The target is a LexA family transcriptional regulator from a Deltaproteobacteria bacterium.

Target sequence: MEAMNSTERKEICNRVKQIRIKHFGDAHGSQKDMAKAMGIPYTTYRGYEEDRVNIKFIKSIAEHFNEDAYWIIYGEPGRGLVEDKLGDAVMVDPKMGPLQSGRYRFIQLMDDSMEPNIKPGTWVALEPVDKEENLIGKLIGIWSSEGKLTIRRASLQGKSLLATTDNPKYSAMVIKLSKTDIVGKVVWQFSVV

Starting minibinder: MKRYRIVVQPIENFSEEEAKEAVVEFLKLLPEPKESALVTITFRDKETGETFTEEYEVKKVKE

Predicted starting complex, target first:
């Protein structure tokens, strides 16, 4: 696994900066305003805009400001994250993570968690999800708390949206979802033989 | 020559044009061949149940 280069790291930091500018403007003191809103020290926040990538923080700003964590981390087509030595960033080889092509985000499912409906090695195409779209029963791409991308089926238990597997072997692997965990809905499957 | 056989399955209703568009975007992700590759696409029309097959030649574009 290749380490993230400095260009890739800077691009992620710049997208964090773009989120700040969108919500607070680019005036003097706006970085301090952002840091205060997120409950962290100014010098810590400033690092996240300059040279330090922290996936947990990125998810928190996406949730706080209702922004797309997927976009912050992966950006435009063909980009992935690599894991750095400190564990603050994950840069995924394009073949191992989501790849933007046209309006679709593509991921490859490498395990058997969604058999029989999705076999290992299958690529899926994801479209963005409208915030009011009903996902119950649909296949979705999710971003786990461990920073891995996978495919699950959305279901409802009470008022909670859950990510479930189609393979009964994994029936105990149920994840409660927040809005920022969802990468998109699956609209196409591609098998390459 | 590299050959790809791609089976495309829609999850929802689709038009033929939407399917071709999705295939084109997926093909951009495959490893670029050194010369050319022949890609055979098979998909099924959901409304009629008929299958159709199309072939594409993918060529490397020189700089």
């Amino acid at each position: 696994m290749e380490a993230m280069n400095s260009t890739e790291r800077k691009e992620i930091c710049n997208r964090v900066k773009q989120i700040r500018i969108k919500h607070f403007g680019d005036a003097h003191g706006s970085q301090k305003d952002m840091a205060k809103a997120m409950g962290i020290p100014y010098t810590t926040y400033r690092g996240y805009e300059e040279d330090r990538v922290n996936i947990k923080f990125i998810k928190s700003i996406a949730e706080h400001f209702n922004e797309d964590a997927y976009w912050i981390i992966y950006g435009e087509p063909g980009r992935g994250l690599v894991e750095d030595k400190l564990g603050d960033a994950v840069m995924v080889d394009p073949k191992m993570g989501p790849l933007q092509s046209g309006r679709y985000r593509f991921i490859q499912l490498m395990d058997d968690s969604m058999e029989p409906n999705i076999k290992p090695g299958t690529w899926v195409a994801l479209e963005p999800v409208d915030k009011e779209e009903n996902l119950i029963g649909k296949l979705i791409g999710i971003w786990s708390s461990e920073g891995k991308l996978t495919i699950r089926r959305a279901s409802l238990q009470g008022k909670s949206l859950l990510a479930t597997t189609d393979n009964p072997k994994y029936s105990a692997m149920v994840i409660k979802l927040s809005k920022t965990d969802i990468v998109g809905k699956v609209v196409w499957q591609f098998s390459v033989v | 020559m590299k050959r790809y056989r791609i089976v495309v399955q829609p999850i929802e209703n689709f038009s033929e044009e939407e399917a071709k568009e999705a295939v084109v975007e997926f093909l951009k992700l495959l490893p670029e061949p050194k010369e050319s590759a022949l890609v055979t696409i098979t998909f099924r029309d959901k409304e009629t149940g008929e299958t159709f097959t199309e072939e594409y030649e993918v060529k490397k574009v020189k700089e």

All structures and binding effects here were predicted from computer models of the interface, and none were measured.

The first mutant was K28N, in the binder's first helix, where the lysine only grazed target S101. In this binder, K28N was predicted to leave binding essentially unchanged. The asparagine made no lasting contact, although binder E18 and E25 picked up interactions with target R103. The lysine had probably contributed little in this pose, and the starting sequence stayed the best design so far.

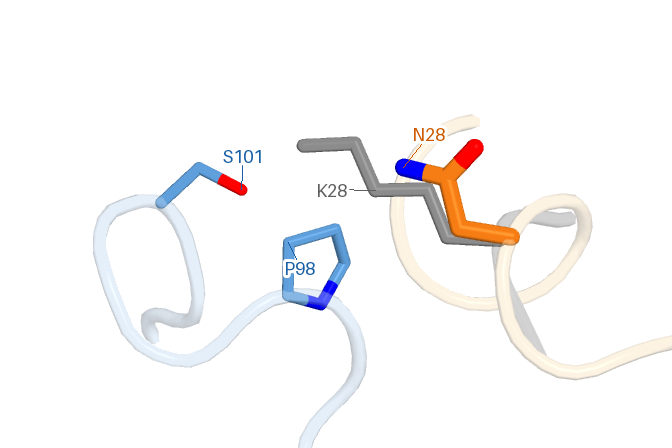
K28N near target P98 and S101, with the old side chain in gray, the new one in orange and target residues in blue. The close-ups each come from a single predicted structure, whose polar contacts are dashed; some don't hold up in repeat predictions, and the text doesn't count them.

In E18D+L30E, helix residue E18 had lain at the fringe of target R103, Y104 and W188, and loop residue L30 had brushed target V192. The binder bearing this pair was predicted to stick worse than the best design so far. It could not be docked reliably, so its contacts were unknown. A shorter acid might struggle to reach R103, and a charge might be unwelcome beside V192, but either mutation could have been responsible.

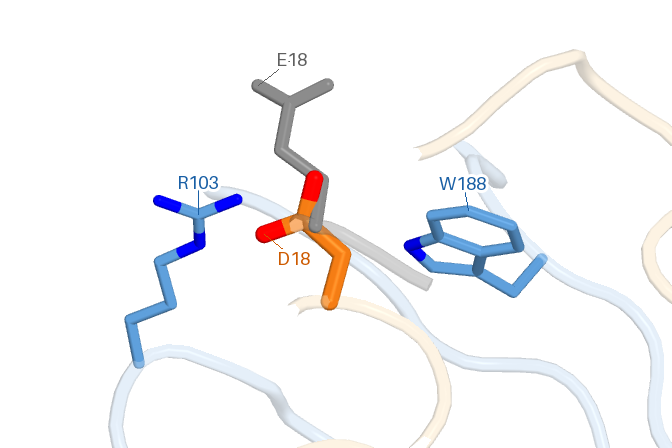
E18D beside target R103 and W188, with the mutant superimposed on the earlier design's pose.

L29V shortened a helix residue that rested against target L99, S101 and F106. It was predicted to be about neutral for binding and was not kept. Valine lost touch with S101 but still met L99 and F106, which suggested that a compact hydrophobic side chain could do most of the leucine's job.

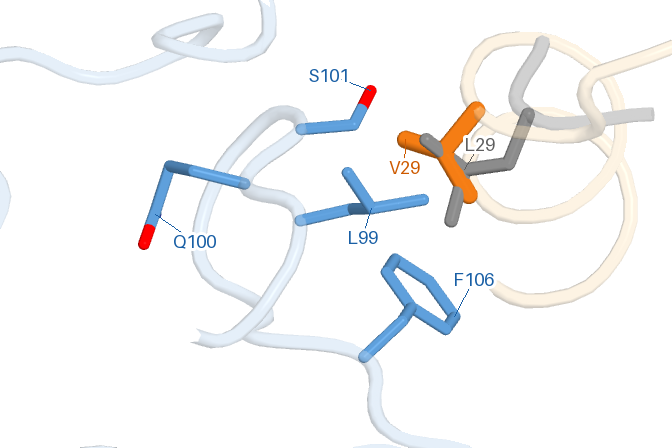
L29V among target L99, Q100, S101 and F106.

Next came I11L+V24I. Binder I11, in the loop after the first strand, lay against target V186, V187 and Q189 and made a backbone hydrogen bond with V187, while helix residue V24 had no consistent contact. The pair boosted predicted binding and became the best design so far.

L11 kept the hydrogen bond and both valine contacts but let go of Q189, and neighboring binder E12 settled against target V187. I24 still made no regular contact. Leucine branches farther from the backbone than isoleucine, which may have let the loop sit more comfortably, though neither mutation could be given the credit alone.

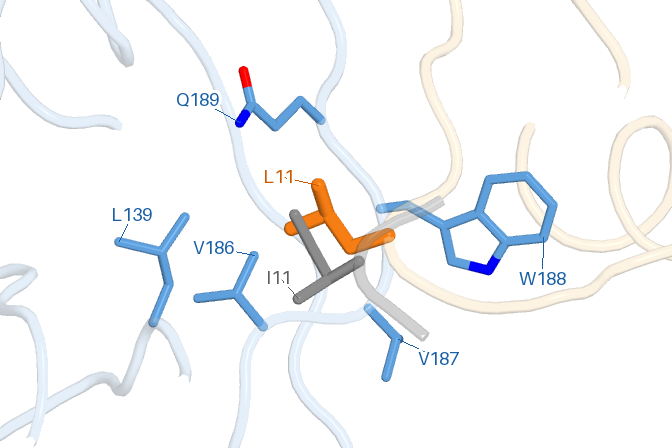
I11L with target L139 and V186 through Q189.

L11I+E12L changed two neighbors in that loop. L11 had been touching target V186 and V187, and E12 had leaned on V187 while forming a salt bridge with target K185. Binding was predicted to fall with this pair, so it was dropped. I11 preserved the leucine's contacts, but L12 found no stable partner. The binder also moved, and its E25 lost a hydrogen bond to target S101 and contact with G102. Removing the charge that paired with K185 was a plausible cause, though the return to isoleucine may have mattered too.

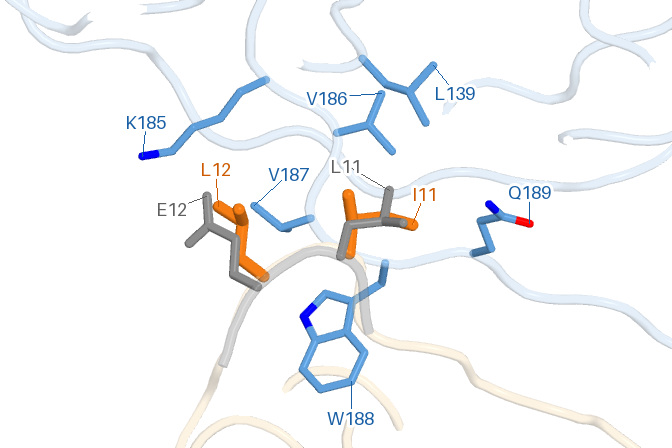
L11I+E12L alongside target L139 and K185 through Q189.

P10W replaced the proline in the binder's first strand that sat against target W188. This mutation was predicted to be severely detrimental to binding. The model gave no trustworthy placement for the mutant. Proline both restrains the backbone and offers a small ring to an aromatic partner, and tryptophan probably could not take over either role in that space.

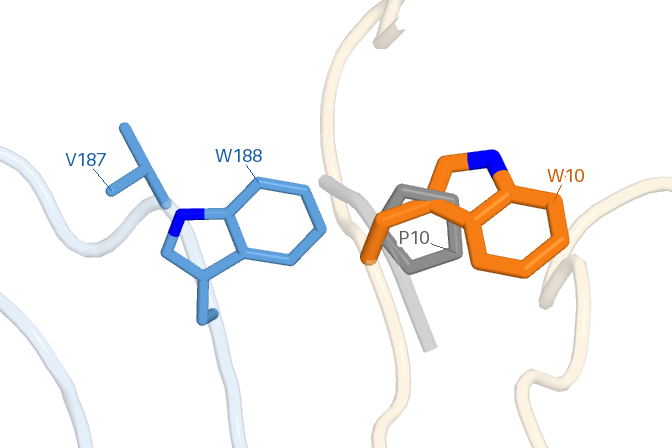
P10W next to target V187 and W188.

E57K reversed a charge in the binder's third strand, where the glutamate had no persistent contact with the target. In this binder, E57K raised predicted binding, and it joined I11L+V24I in the best design so far. The lysine had no persistent contact either, so the contacts did not explain the gain. A longer-range electrostatic effect was one possibility.

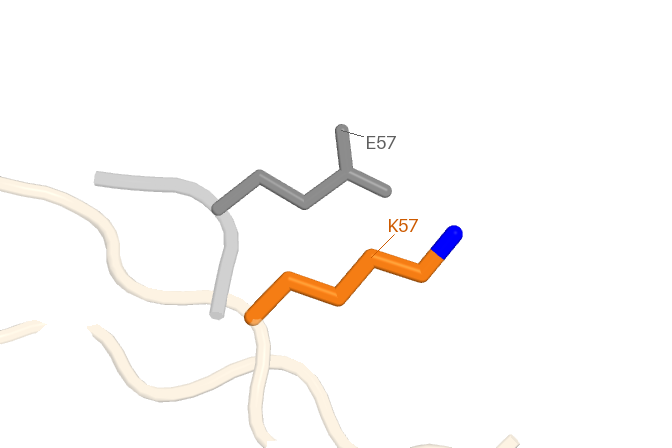
E57K, with no target residue close enough to be drawn.

L29M revisited the helix leucine, which by now nestled against target L99, F106 and W123. The methionine version was predicted to hold the target less well than the best design so far. The binder repositioned, and M29 touched only F106. Since valine had been tolerated earlier, this patch seemed to suit a compact, branched side chain better than a long, flexible one.

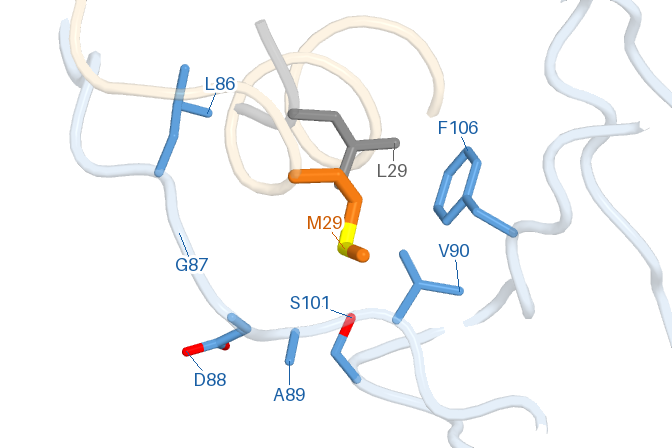
L29M near target L86 through V90, S101 and F106, with the old binder superimposed on the new pose.

E25I altered a well-connected helix residue. The glutamate hydrogen-bonded to target S101 and to the backbone of R103 and Y104, and it also lay against G102, R103, Y104 and F106. E25I was predicted to be detrimental to binding. The binder shifted, and isoleucine retained only the contacts with the aromatic Y104 and F106. A hydrocarbon could stand in for the stem of glutamate, but it had no polar tip to offer the target loop, which likely accounted for the loss.

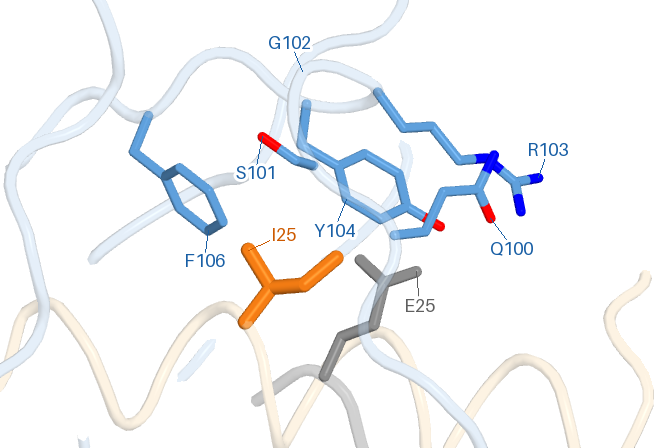
E25I facing target Q100 through Y104 and F106.

In L11I+V23T, L11 had its usual contacts with target V186 and V187, while helix residue V23 only skimmed target F190. Together these mutations reduced predicted binding. T23 still skimmed F190, and I11 added a contact with target Q189. However, the binder moved, and its E12 came away from target V187 and K185, as well as from the like-charged E133. Isoleucine at 11 may have disturbed its neighbor, although a polar threonine could also have unsettled the helix.

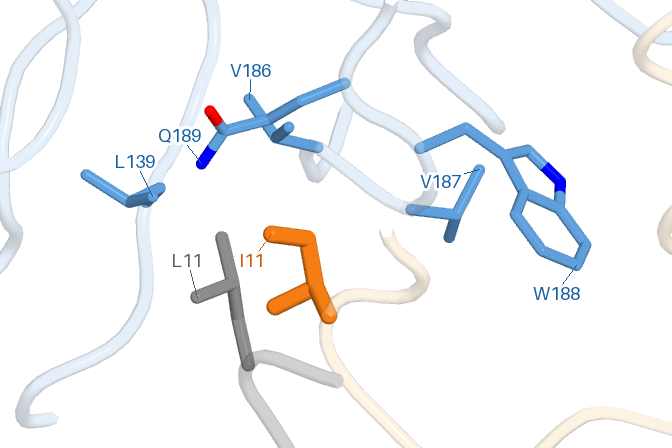
L11I beside target L139 and V186 through Q189.

I6D+F14L changed two hydrophobic residues of the binder: I6, in the first strand against target F190, and F14, in the loop against target V187 and W188. The binder bearing both was predicted to stick far worse than the best design so far. No dependable binding arrangement emerged. Aspartate is a poor strand former and a poor partner for a phenyl ring, and leucine offers less surface to tryptophan than phenylalanine does. Both were reasonable suspects, and this mutant could not separate them.

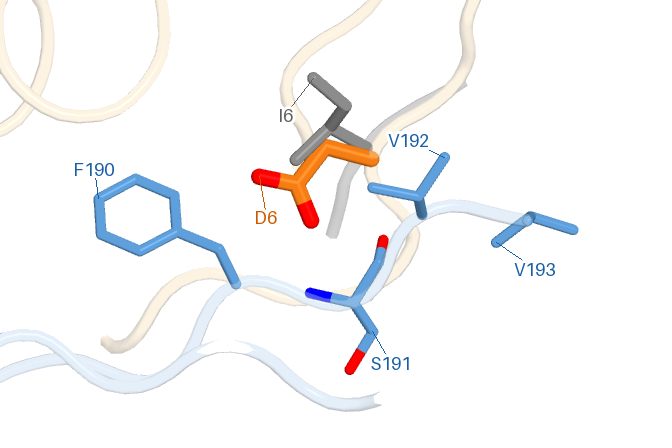
I6D by target F190 through V193, with the mutant superimposed on the earlier design's pose.

P10Q put a flexible polar residue in place of the proline resting on target W188. It was predicted to be strongly detrimental to binding. Glutamine still reached W188, but the binder's position changed, bringing its L11 against target Q189 and its E12 away from target E133. Merely touching W188 was apparently not enough. Together with P10W, this suggested that proline's shape and backbone restraint were what counted.

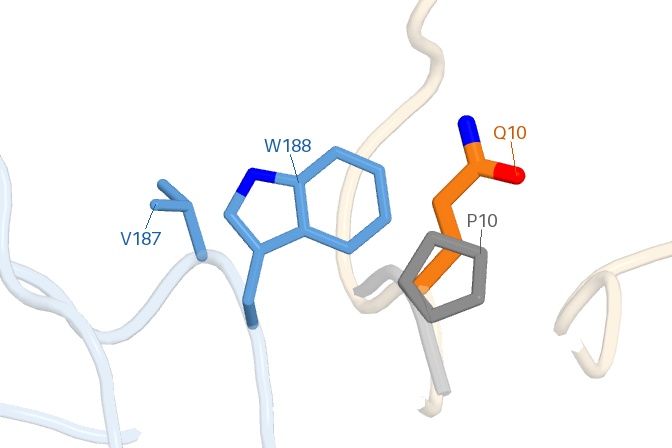
P10Q next to target V187 and W188.

E18K+E25Y removed two acids from the binder's helix. E18 had formed a salt bridge with target R103, and E25 had hydrogen-bonded to target S101 and the backbone of R103 and Y104. In this binder, the pair sharply reduced predicted binding.

K18 put a positive charge next to R103, which paired with binder E21 instead as the complex rearranged. Y25 lay against target S101, G102, Y104 and F106 and made a backbone hydrogen bond to S101, but the bonds to R103 and Y104 were gone. Charge repulsion and lost hydrogen bonds probably both contributed, the latter in line with E25I.

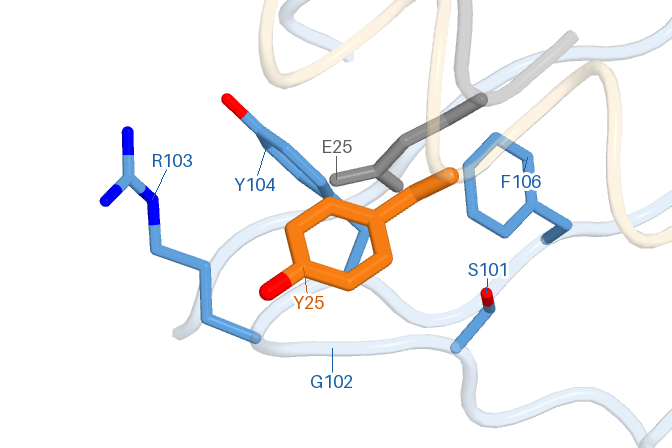
E25Y facing target S101 through Y104 and F106.

L11V changed only the loop leucine that sat against target V186 and V187. The binder carrying it was predicted to stick much less well than the best design so far. Valine kept those contacts and the backbone hydrogen bond to V187, yet binder E12 again lost its hold on target K185 and V187 and drew away from E133. Valine and isoleucine both branch at the beta carbon, and both accompanied this change in E12. That hinted that leucine helped by shaping the loop for its neighbor.

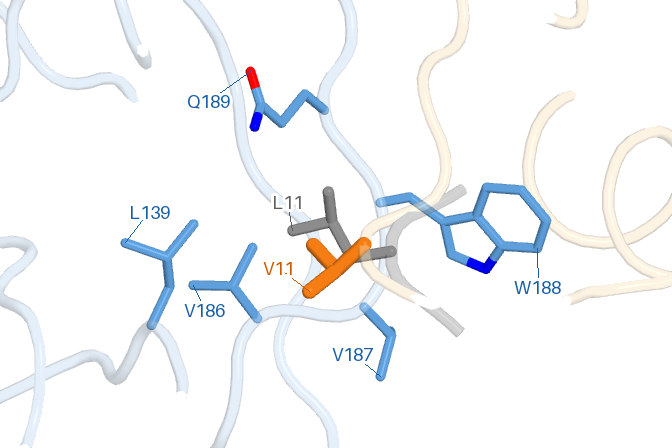
L11V with target L139 and V186 through Q189.

Q9H sat in the binder's first strand, where the glutamine paired with target Q189 through the backbone. It was predicted to be unfavorable for binding and was not carried forward. Histidine made the same backbone hydrogen bond, so the contacts offered no explanation.

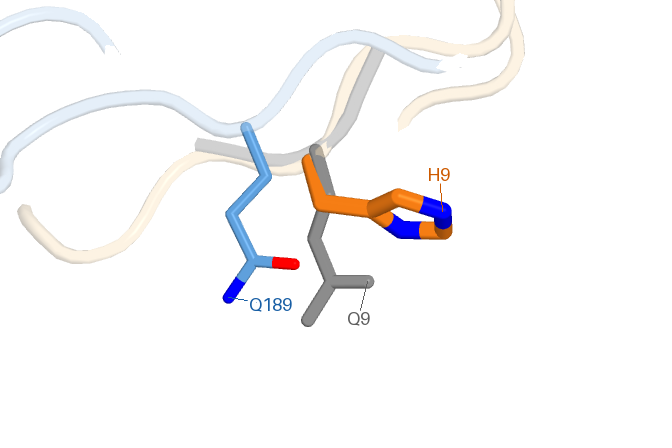
Q9H opposite target Q189.

I6V trimmed a methyl group from the strand residue lying against target F190. This mutation improved predicted binding and was added to the best design so far. Valine kept the F190 contact, while binder L27 gained a contact with target V82 and binder V61 gained one with target L81. Unlike the aspartate tried earlier, valine remained hydrophobic and well suited to a strand. Its smaller size may have let the binder settle closer to the target's L81–V82 segment.

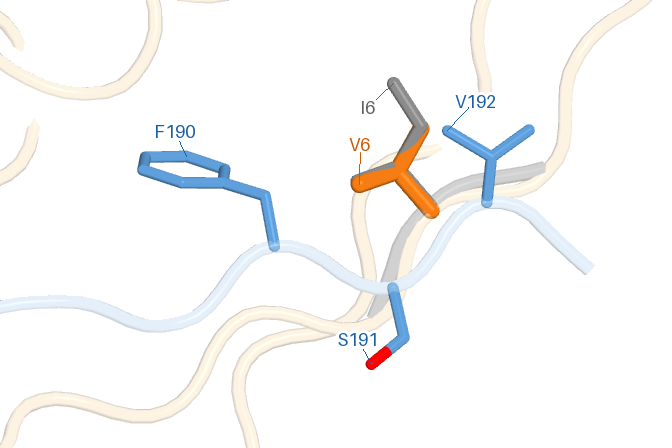
I6V near target F190, S191 and V192, with the old binder superimposed on the new pose.

E54R+K62E reversed two binder charges, one in the third strand and one near the C-terminus, neither of which had a regular partner on the target. The pair was predicted to be highly detrimental to binding. The new side chains found no partners either, but the binder moved, and its V6, L27 and K28 lost their contacts with target F190, V82 and V92, respectively. The effect seemed indirect, and the contacts did not reveal which mutation caused it.

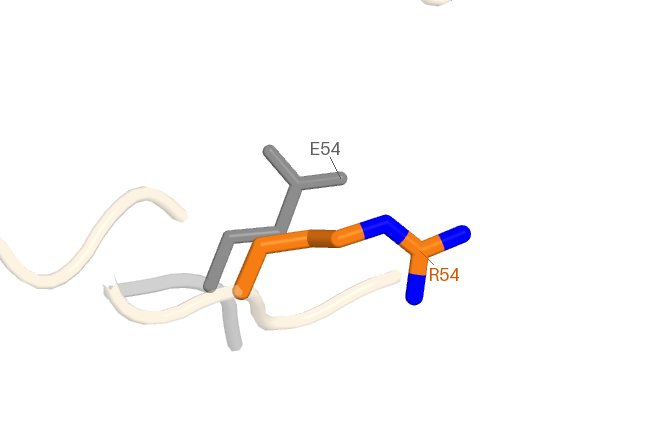
E54R, with the old binder superimposed on the new pose and no target residue close enough to be drawn.

The best design overall carried I6V+I11L+V24I+E57K. It was predicted to bind far better than the starting binder, and its interface was modelled with confidence.

Final minibinder: MKRYRVVVQPLENFSEEEAKEAVIEFLKLLPEPKESALVTITFRDKETGETFTEEYKVKKVKE

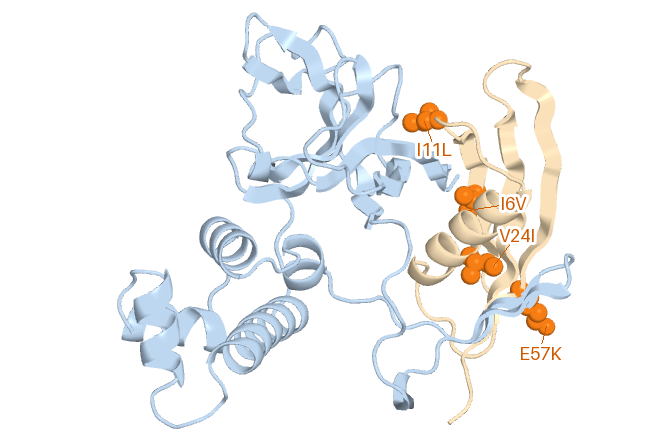
The whole final complex, with the target in pale blue, the binder in pale orange and the side chains that differ from the start as orange spheres.

For this target, the predictions favored a binder that paired a strand with target residues 187–193, here through the backbones of binder R5, V7, Q9 and L11. Hydrophobic side chains covered the aromatics along that strand, with binder V6 and V8 on target F190, and V8, P10, F14, A19 and A22 around target W188. The preferred choices were valine at 6, glutamine at 9, proline at 10 and leucine at 11, followed by a glutamate at 12 that could reach target K185.

On the helix, the predictions favored glutamate at 25 for hydrogen bonding to the backbone of target R103 and Y104, and were consistent with keeping glutamate at 18 opposite R103. Binder F26 sat among target F106, W123, F190 and V192, though it was never varied, and position 29 suited leucine or valine. In the final model, binder I24 reached target V90, and binder E55, K57 and K59 paired through their backbones with target K85, E83 and L81. The acidic E83 and D84 on that stretch might explain the preference for lysine at 57.

The predictions argued against replacing P10, putting a beta-branched residue at 11, using methionine at 29 or giving up the glutamate at 25. Less certainly, because these came in pairs, they also disfavored an acid against target F190, a positive charge facing target R103, and reversing the charges at binder positions 54 and 62.